# Side-chain swaps in a nanobody against exo-alpha-sialidase

## The starting design and how it sat

The starting design was a 124-residue nanobody modelled against an exo-alpha-sialidase from Actinomycetota, possibly a single domain of the enzyme. All structures and binding effects described here were predicted by computation rather than measured.

Target sequence: MVPEPPVLSLPRLVAAASSGSTVVAVLALRPPLAVSHDAGLTWRESGRGLPAGRAVAIADDDPDTILYAARNRLYLSRDGGRFWQAVAVELPEIEAVALIG

Starting nanobody: EVQLVESGGGLVQPGGSLRLSCAASGRIDSVLSMGWYRQAPGKGRELVAGISISRGYTGYADSVKGRFTISRDNAKNTLYLQMNSLRPEDTAVYYCAFLVKILIGGRPTLSYYWGQGTLVTVSS

In silico complex, binder last:
């Protein structure tokens, strides 16, 4: 029996970005991020402990480099969303980000 | 509102080559990813190759690296998969898909647009 095509079910999506076969989604949930390495077929949670945010970017030629904006803070991952570091800067509330590669 | 039509599948001997095409029609706003997927009988659908919309960065399943090449022709809205050195385990229905961000009821949603699939059989 041939299985049905996969259907995406990401609750409370806020934003998404992609590079190669990596897709990162921002959710209005805890944790606030989900990452797929198979272009959306399977997802893992990401960003445990990070605050809610509205924007995410991923480097076009390096899907391991991800920038996540939450309130007045930026968070950077260099390993495809497994670990995150706060960028030490205070900003106004951030609504959009981009990575120029 | 988008139609994807695959072609190029068929029967081929091990070691042979095929080129799949995916013609897109309609308007596609907010495309995140374009890719080829496959599904063998009794198995789940898996990514074969993806290509990013912005700079054309590609990603491949480990099982096809070095043998398959994804490419696109922006002028013709066509996505290609060149399959070389085919093996019996490559036998599957191959699907073209675009992953898009769309609004449904005013809410952002990720959704796939899928083609109908084209069968590739690799057998002696």
């Amino acid at each position: 029996m041939v299985p049905e095509p996969p259907v995406l079910s990401l609750p409370r999506l806020v934003a998404a970005a992609s590079s190669g076969s990596t897709v990162v989604a921002v959710l209005a949930l805890r944790p606030p991020l989900a990452v797929s390495h198979d272009a959306g077929l399977t997802w893992r949670e990401s960003g445990r402990g990070l605050p809610a945010g509205r924007a995410v970017a991923i480097a076009d030629d390096d899907p391991d480099t991800i920038l996540y904006a939450a309130r007045n803070r930026l968070y950077l991952s260099r390993d495809g969303g497994r670990f995150w570091q706060a960028v030490a800067v205070e900003l106004p509330e951030i609504e959009a980000v981009a990575l120029i590669g | 509102e988008v139609q994807l039509v695959e072609s190029g599948g068929g029967l081929v001997q091990p070691g042979g080559s095929l080129r799949l095409s995916c013609a897109a029609s309609g308007r596609i706003d907010s495309v995140l990813s374009m890719g080829w997927y496959r599904q063998a009988p009794g198995k789940g659908r898996e990514l074969v190759a993806g290509i990013s919309i912005s700079r054309g960065y590609t990603g491949y399943a480990d099982s096809v690296k070095g043998r398959f090449t994804i490419s696109r022709d922006n002028a013709k809205n066509t996505l290609y998969l060149q399959m070389n050195s085919l093996r019996p385990e490559d036998t599957a229905v191959y699907y073209c898909a675009f992953l898009v961000k769309i609004l449904i009821g005013g809410r952002p949603t990720l959704s796939y647009y899928w083609g109908q699939g084209t069968l590739v059989t690799v057998s002696s």

Numbering runs sequentially along each chain and follows no antibody scheme. Residues belong to the nanobody unless assigned to the target.

In CDR3, L110 lay in a hydrophobic patch formed by target L8, L10, L13, A16 and W43. L99 met target V23, and Y112 hydrogen-bonded to the target backbone from A39 to L41. L32 of CDR1 made a backbone hydrogen bond to target S18, while CDR2 faced the target loops around G20 and D60. Framework residues also took part, with Y37 and L47 against the target's D38 to L41 loop.

Each candidate was made from the parent sequence, meaning the best design up to that point.

## T109->G

T109 of CDR3 only grazed target L13. Swapping it for glycine brought a large predicted loss. The glycine lightly touched target L10, P11 and L13, while R107 came near the like-charged target R12 and S54 lost its hydrogen bond to target D60. A more flexible loop may have settled less favorably.

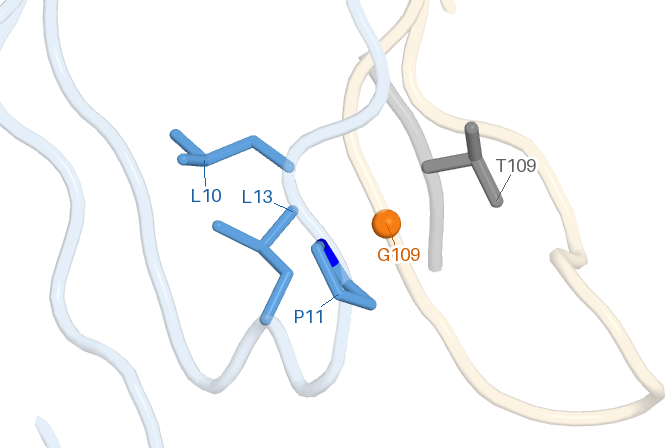
T109->G beside target L10, P11 and L13, with the old side chain gray, the new residue orange and the target residues blue. In every panel, a dashed line is a polar contact in that particular model; the text goes by what most predictions agree on, which may be fewer bonds.

## Y57->F + L110->R

Y57 of CDR2 rested against target G20, D60, D61 and P63, and L110 occupied the hydrophobic patch. With both swapped, predicted affinity fell steeply. The candidate could not be placed reliably. Burying arginine's charge was a plausible cause, though neither swap was tested alone.

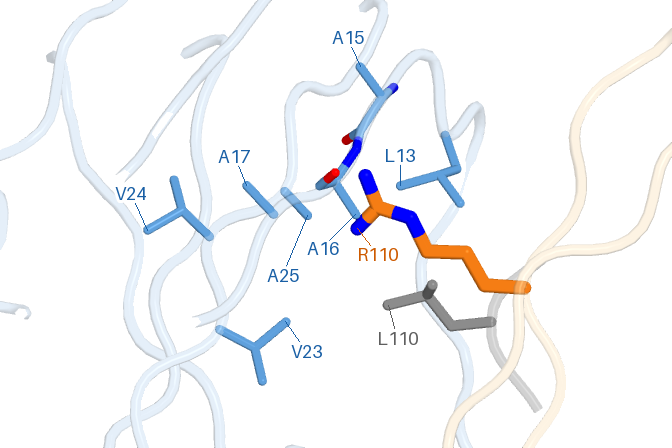
L110->R overlaid on the parent's pose, near target L13, A16, V23 and A25.

## R55->F

R55 of CDR2 lay against target D60. The predicted effect of phenylalanine was strongly negative, and no dependable binding mode emerged. An uncharged ring was probably a poor partner for the aspartate.

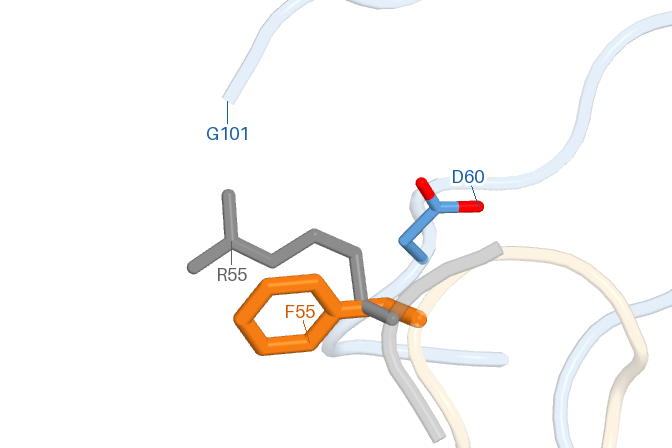
R55->F with target D60 and G101.

## L110->V

This swap shortened the leucine that reached target L8, L10, L13, A16 and W43. It was expected to reduce affinity greatly, and it left the nanobody's position uncertain. Valine, although hydrophobic, may have been too short to fill the patch.

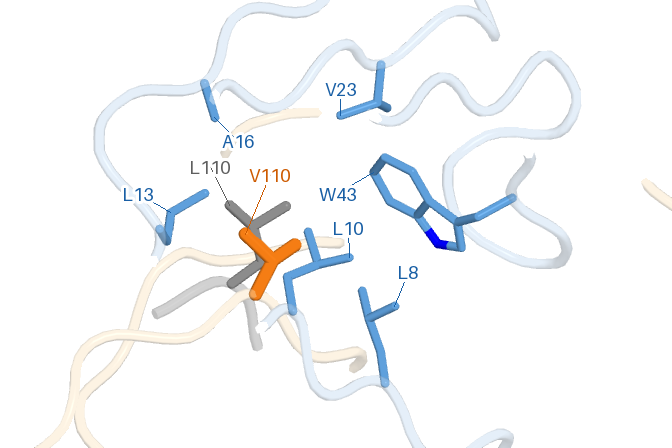
L110->V among target L8, L10, L13, A16 and W43.

## P108->G + T109->D

Both CDR3 residues met target L13, P108 closely and T109 faintly. Predicted affinity decreased sharply with the paired swaps, and the complex was not modelled with confidence. Losing proline's rigidity, adding a charge near leucine, or both could have been responsible.

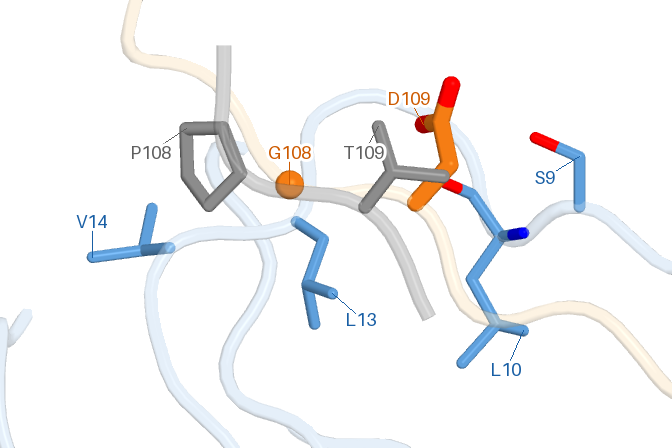
P108->G + T109->D alongside target S9, L10, L13 and V14.

## Y57->R

Y57 spanned target G20, D60, D61 and P63. With arginine there, predicted affinity rose, and this candidate became the parent sequence. R57 kept only the contact with target G20. Elsewhere, K101 gained contact with target L13, while S54 lost its bond to target D60 and L110 drew away from target L10. The contacts did not explain the gain, though a positive charge near target D60 and D61 may have helped.

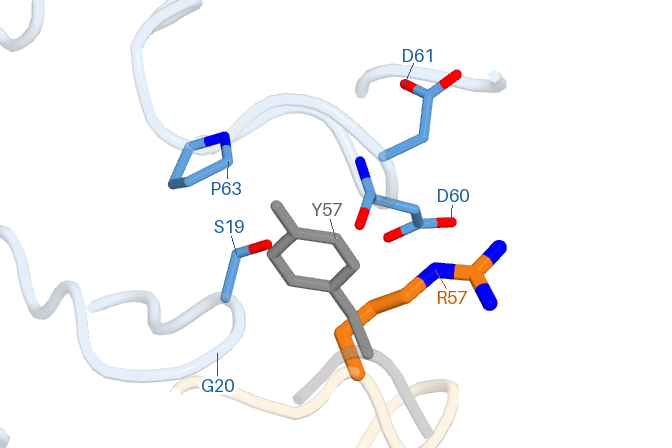
Y57->R with target S19, G20, D60, D61 and P63.

## S111->A

S111 of CDR3 brushed target L8. Alanine gave a predicted loss. It made only glancing contact with target P6, V7 and L8, and framework R45 and W114 lost their packing against target P6 and P5, respectively. The serine hydroxyl may have helped align this stretch.

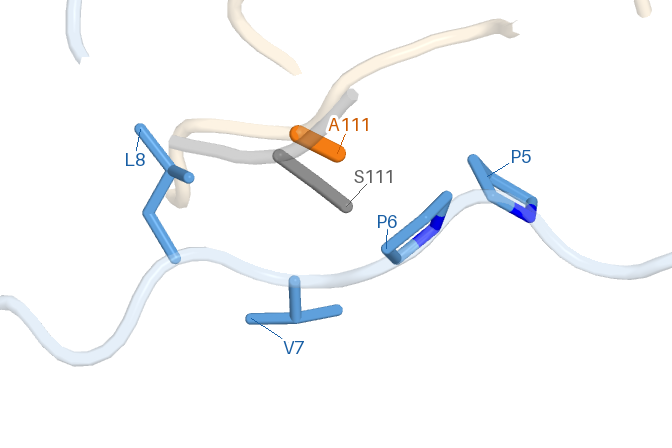
S111->A beside target P5, P6, V7 and L8.

## S52->R + Y112->F

S52 of CDR2 sat against target S18 and S19, while Y112 touched target L8 and bonded to the target's A39 to L41 backbone. The combined predicted effect was strongly negative, with no trustworthy placement. Arginine may have crowded a tight site, and phenylalanine lacked the tyrosine hydroxyl, but their effects could not be separated.

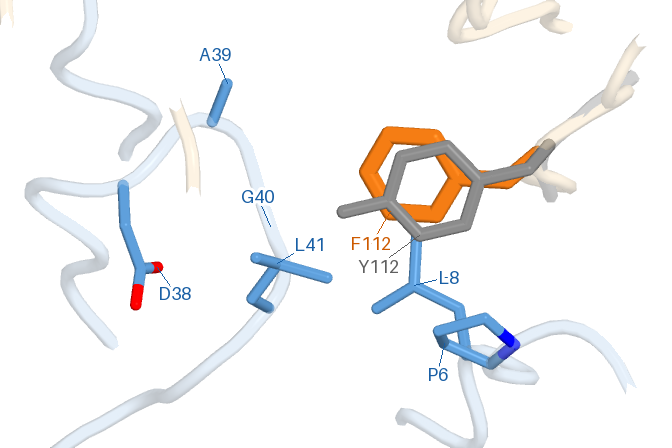
Y112->F overlaid on the parent's pose, near target L8, A39, G40 and L41.

## L32->H + K101->S

L32 bonded through its backbone to target S18, and K101 of CDR3 leaned on target L13. Predicted affinity fell far below the parent's. H32 kept the bond and touched target A16, but S101 scarcely reached target L13, and L110 lost target A16. Poorer coverage of the hydrophobic patch was a possible reason, attributable to either swap.

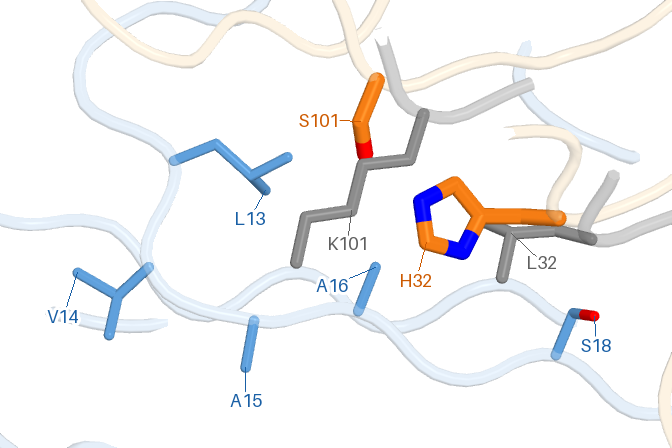
L32->H + K101->S with target L13, A16 and S18.

## L99->Y

L99 made a hydrophobic contact with target V23. Tyrosine brought a large predicted loss, and no reliable pose was found. Its longer, polar-tipped side chain probably did not fit the space.

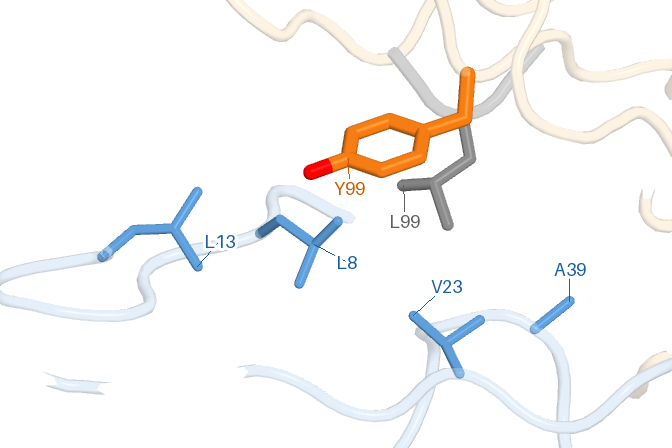
L99->Y overlaid on the parent's pose, among target L8, L13, V23 and A39.

## S111->V

Here valine replaced the serine that skimmed target L8. Predicted affinity decreased greatly. V111 lightly touched target V7 and L8, while R45 lost its packing and W114 its hydrogen bond at target P6. Since valine fared worse than alanine, branching may have added to the cost of removing the hydroxyl.

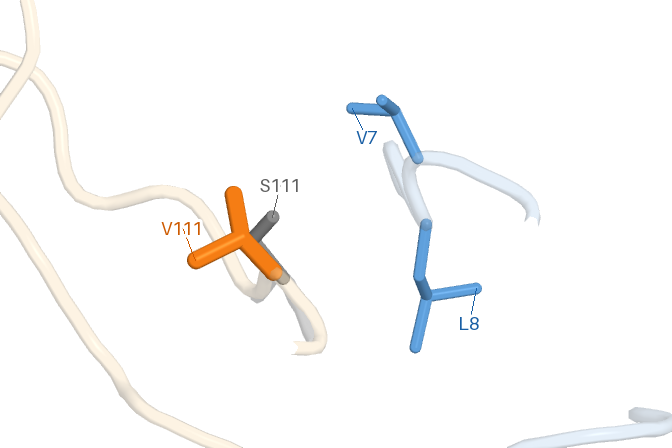
S111->V next to target V7 and L8.

## K101->V

K101 lay along target L13. The swap to valine was expected to reduce affinity. V101 hardly met that leucine, and L110 lost target A16, although L32 gained target A17 and S18. Lysine's long hydrocarbon stem probably supplied reach that valine lacked.

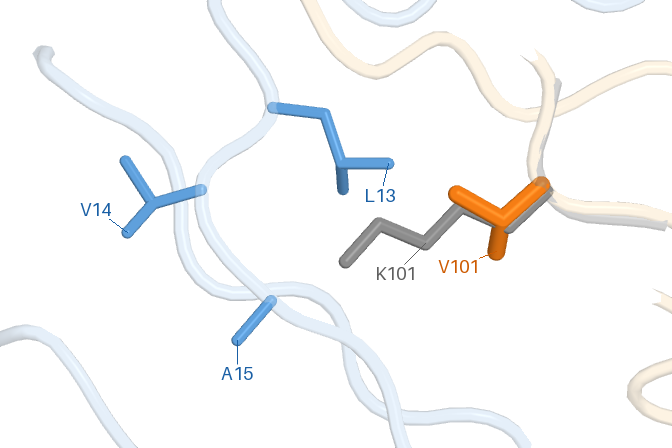
K101->V near target L13, V14 and A15.

## T109->L

T109, in marginal contact with target L13, became leucine. Predicted affinity fell sharply. The larger side chain touched that residue no more firmly, and R45 and W114 lost contacts at target P5 and P6. Taken with the glycine result, this suggested that threonine's preference for an extended backbone mattered.

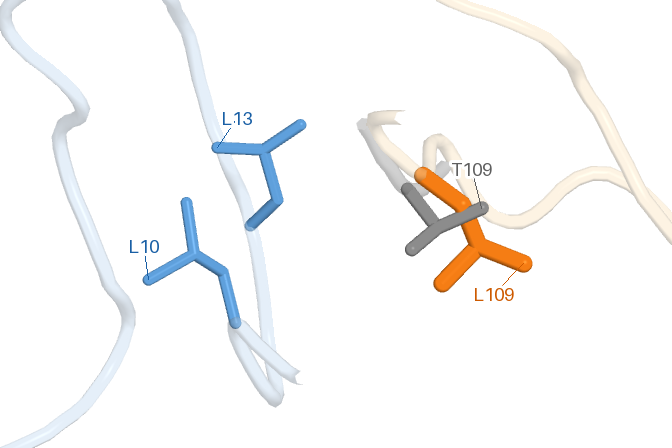
T109->L beside target L10 and L13.

## L110->I

In this parent, L110 contacted target L13, A16 and W43. Its isomer isoleucine produced a large predicted loss. I110 met target L8, L10 and L13 but gave up target A16 and W43. The patch apparently selected for shape as well as hydrophobicity.

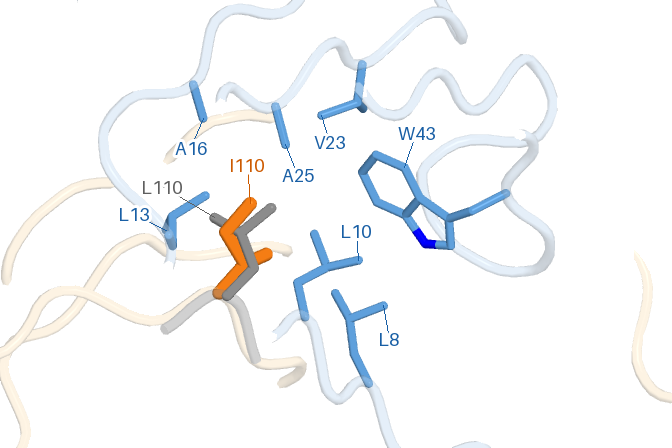
L110->I among target L8, L10, L13, A16 and W43.

## Y112->N

Y112 covered target L8, G40 and L41 and bonded to the nearby target backbone. With asparagine, predicted affinity was essentially unchanged, and the parent sequence was retained. N112 only skimmed target L8, A39 and G40, while Y37 and P108 gained hydrogen bonds to the target backbone at D38 and R12, respectively. Either these compensated, or tyrosine contributed less than its contacts suggested.

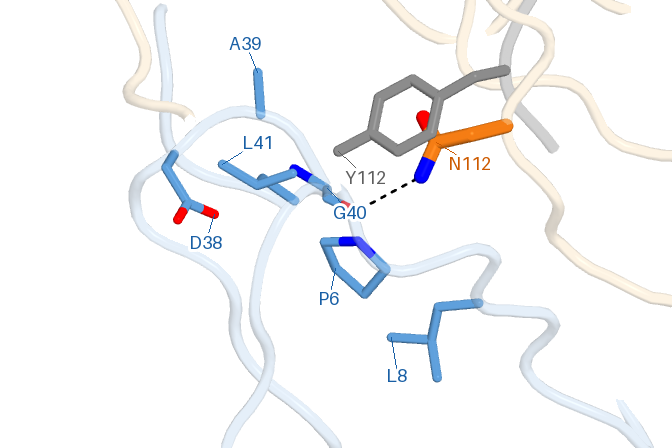
Y112->N with target L8, D38, A39, G40 and L41.

## L110->H

Histidine replaced the leucine lying against target L13, A16 and W43. The predicted effect was heavily negative, and the binding mode was unresolved. A flat, polar ring probably matched neither the shape nor the chemistry of the patch.

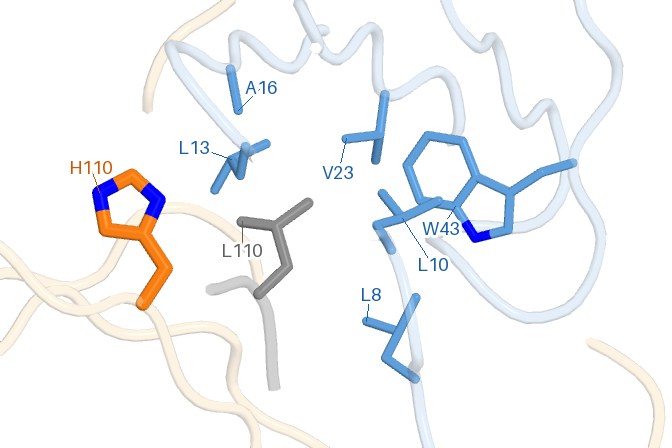
L110->H overlaid on the parent's pose, near target L8, L13, A16 and W43.

## G50->A

G50 of CDR2 made slight contact with target G20. Alanine increased predicted affinity and joined R57 in the parent sequence. It lightly touched target G20, S21 and A39, with no other contacts changing. The methyl group may have filled a small gap or steadied the backbone.

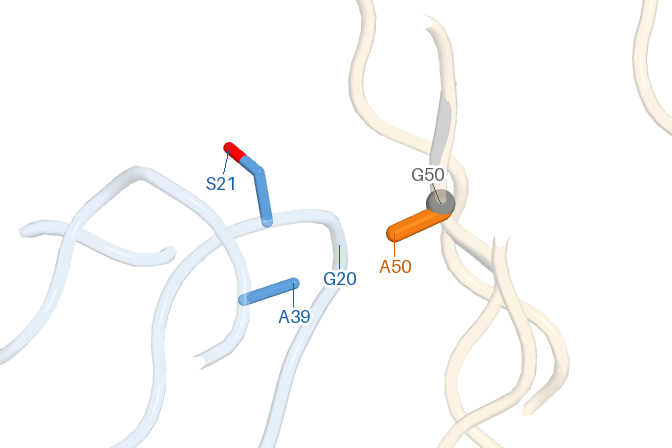
G50->A beside target G20, S21 and A39.

## L32->Q

L32 held a backbone hydrogen bond to target S18. Glutamine was expected to reduce affinity substantially. Yet Q32 kept that bond, added another to the same serine, and touched target A16, which L110 lost. The added contacts did not account for the result, although partly burying a polar amide may have been costly.

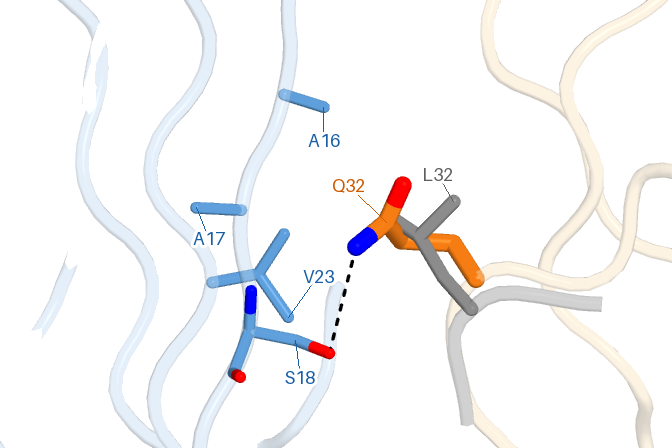
L32->Q with target A16, A17, S18 and V23.

## R107->E + Y112->L

R107 of CDR3 just reached target R12, and Y112 still bonded to the target's A39 to L41 backbone. The pair gave a predicted gain, and both swaps were kept. E107 settled against target P11 and R12 and hydrogen-bonded to the latter's backbone. L112 traded tyrosine's contacts for a main-chain hydrogen bond with target L8, and S52 gained bonds to target S18 and S19. Relief of charge repulsion and better backbone pairing were plausible reasons, but neither swap was isolated.

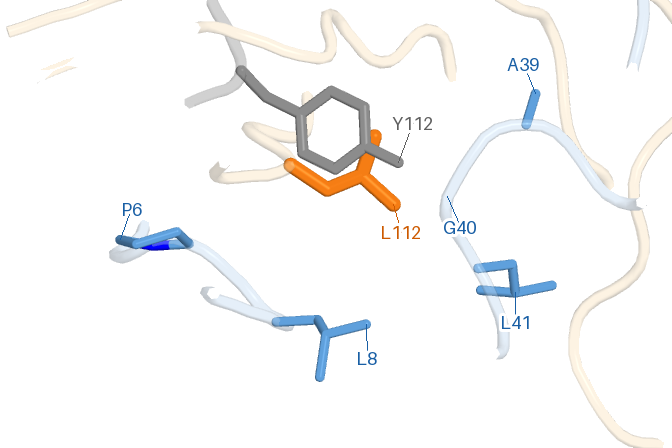
Y112->L near target P6, L8, A39, G40 and L41.

## The resulting design: G50->A + Y57->R + R107->E + Y112->L

The last candidate was the best overall, with a large predicted gain over the start and a confidently modelled interface.

Final nanobody: EVQLVESGGGLVQPGGSLRLSCAASGRIDSVLSMGWYRQAPGKGRELVAAISISRGRTGYADSVKGRFTISRDNAKNTLYLQMNSLRPEDTAVYYCAFLVKILIGGEPTLSLYWGQGTLVTVSS

P108, L110 and L112 paired backbone to backbone with the target between L8 and L13, and S111 hydrogen-bonded to target S9. In CDR2, R55 and R57 formed salt bridges with target D60 and D61, respectively.

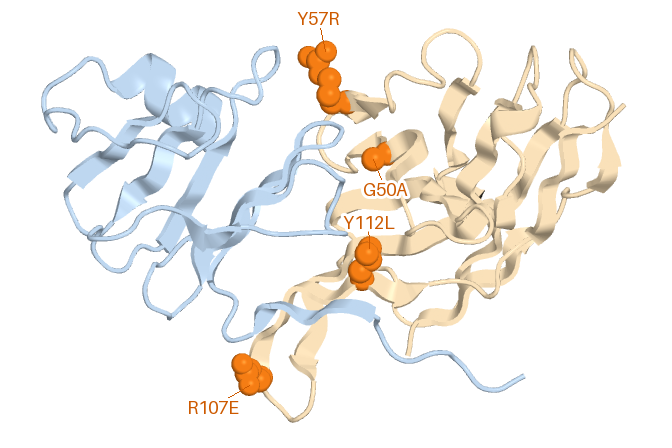
The whole final complex, with the target pale blue, the nanobody pale orange and the side chains that differ from the start as orange spheres.

## What this target wants from a binder

The predictions favored a CDR3 running along the target's L8 to L13 segment, with leucine at 110 against target L13 and W43. They also favored leucine at 99 against target V23, leucine at 32 beside target A16, and lysine's reach at 101. T109 and S111 were preferred to every replacement tried, despite their light contacts. Framework Y37 and L47 covered the target loop around A39 but were never varied.

Around this core, the predictions favored complementary charge, with arginines at 55 and 57 facing target D60 and D61, and small residues nearby in A50 and S52. Glutamate at 107, by target R12, was favored together with leucine at 112, a position that did not need an aromatic ring.

The modelled results argued against reshaping L110, placing polar or oversized groups in the hydrophobic contacts, and introducing glycine at 109. They also cautioned against judging a swap by its contacts alone, since extra hydrogen bonds sometimes accompanied a large predicted loss.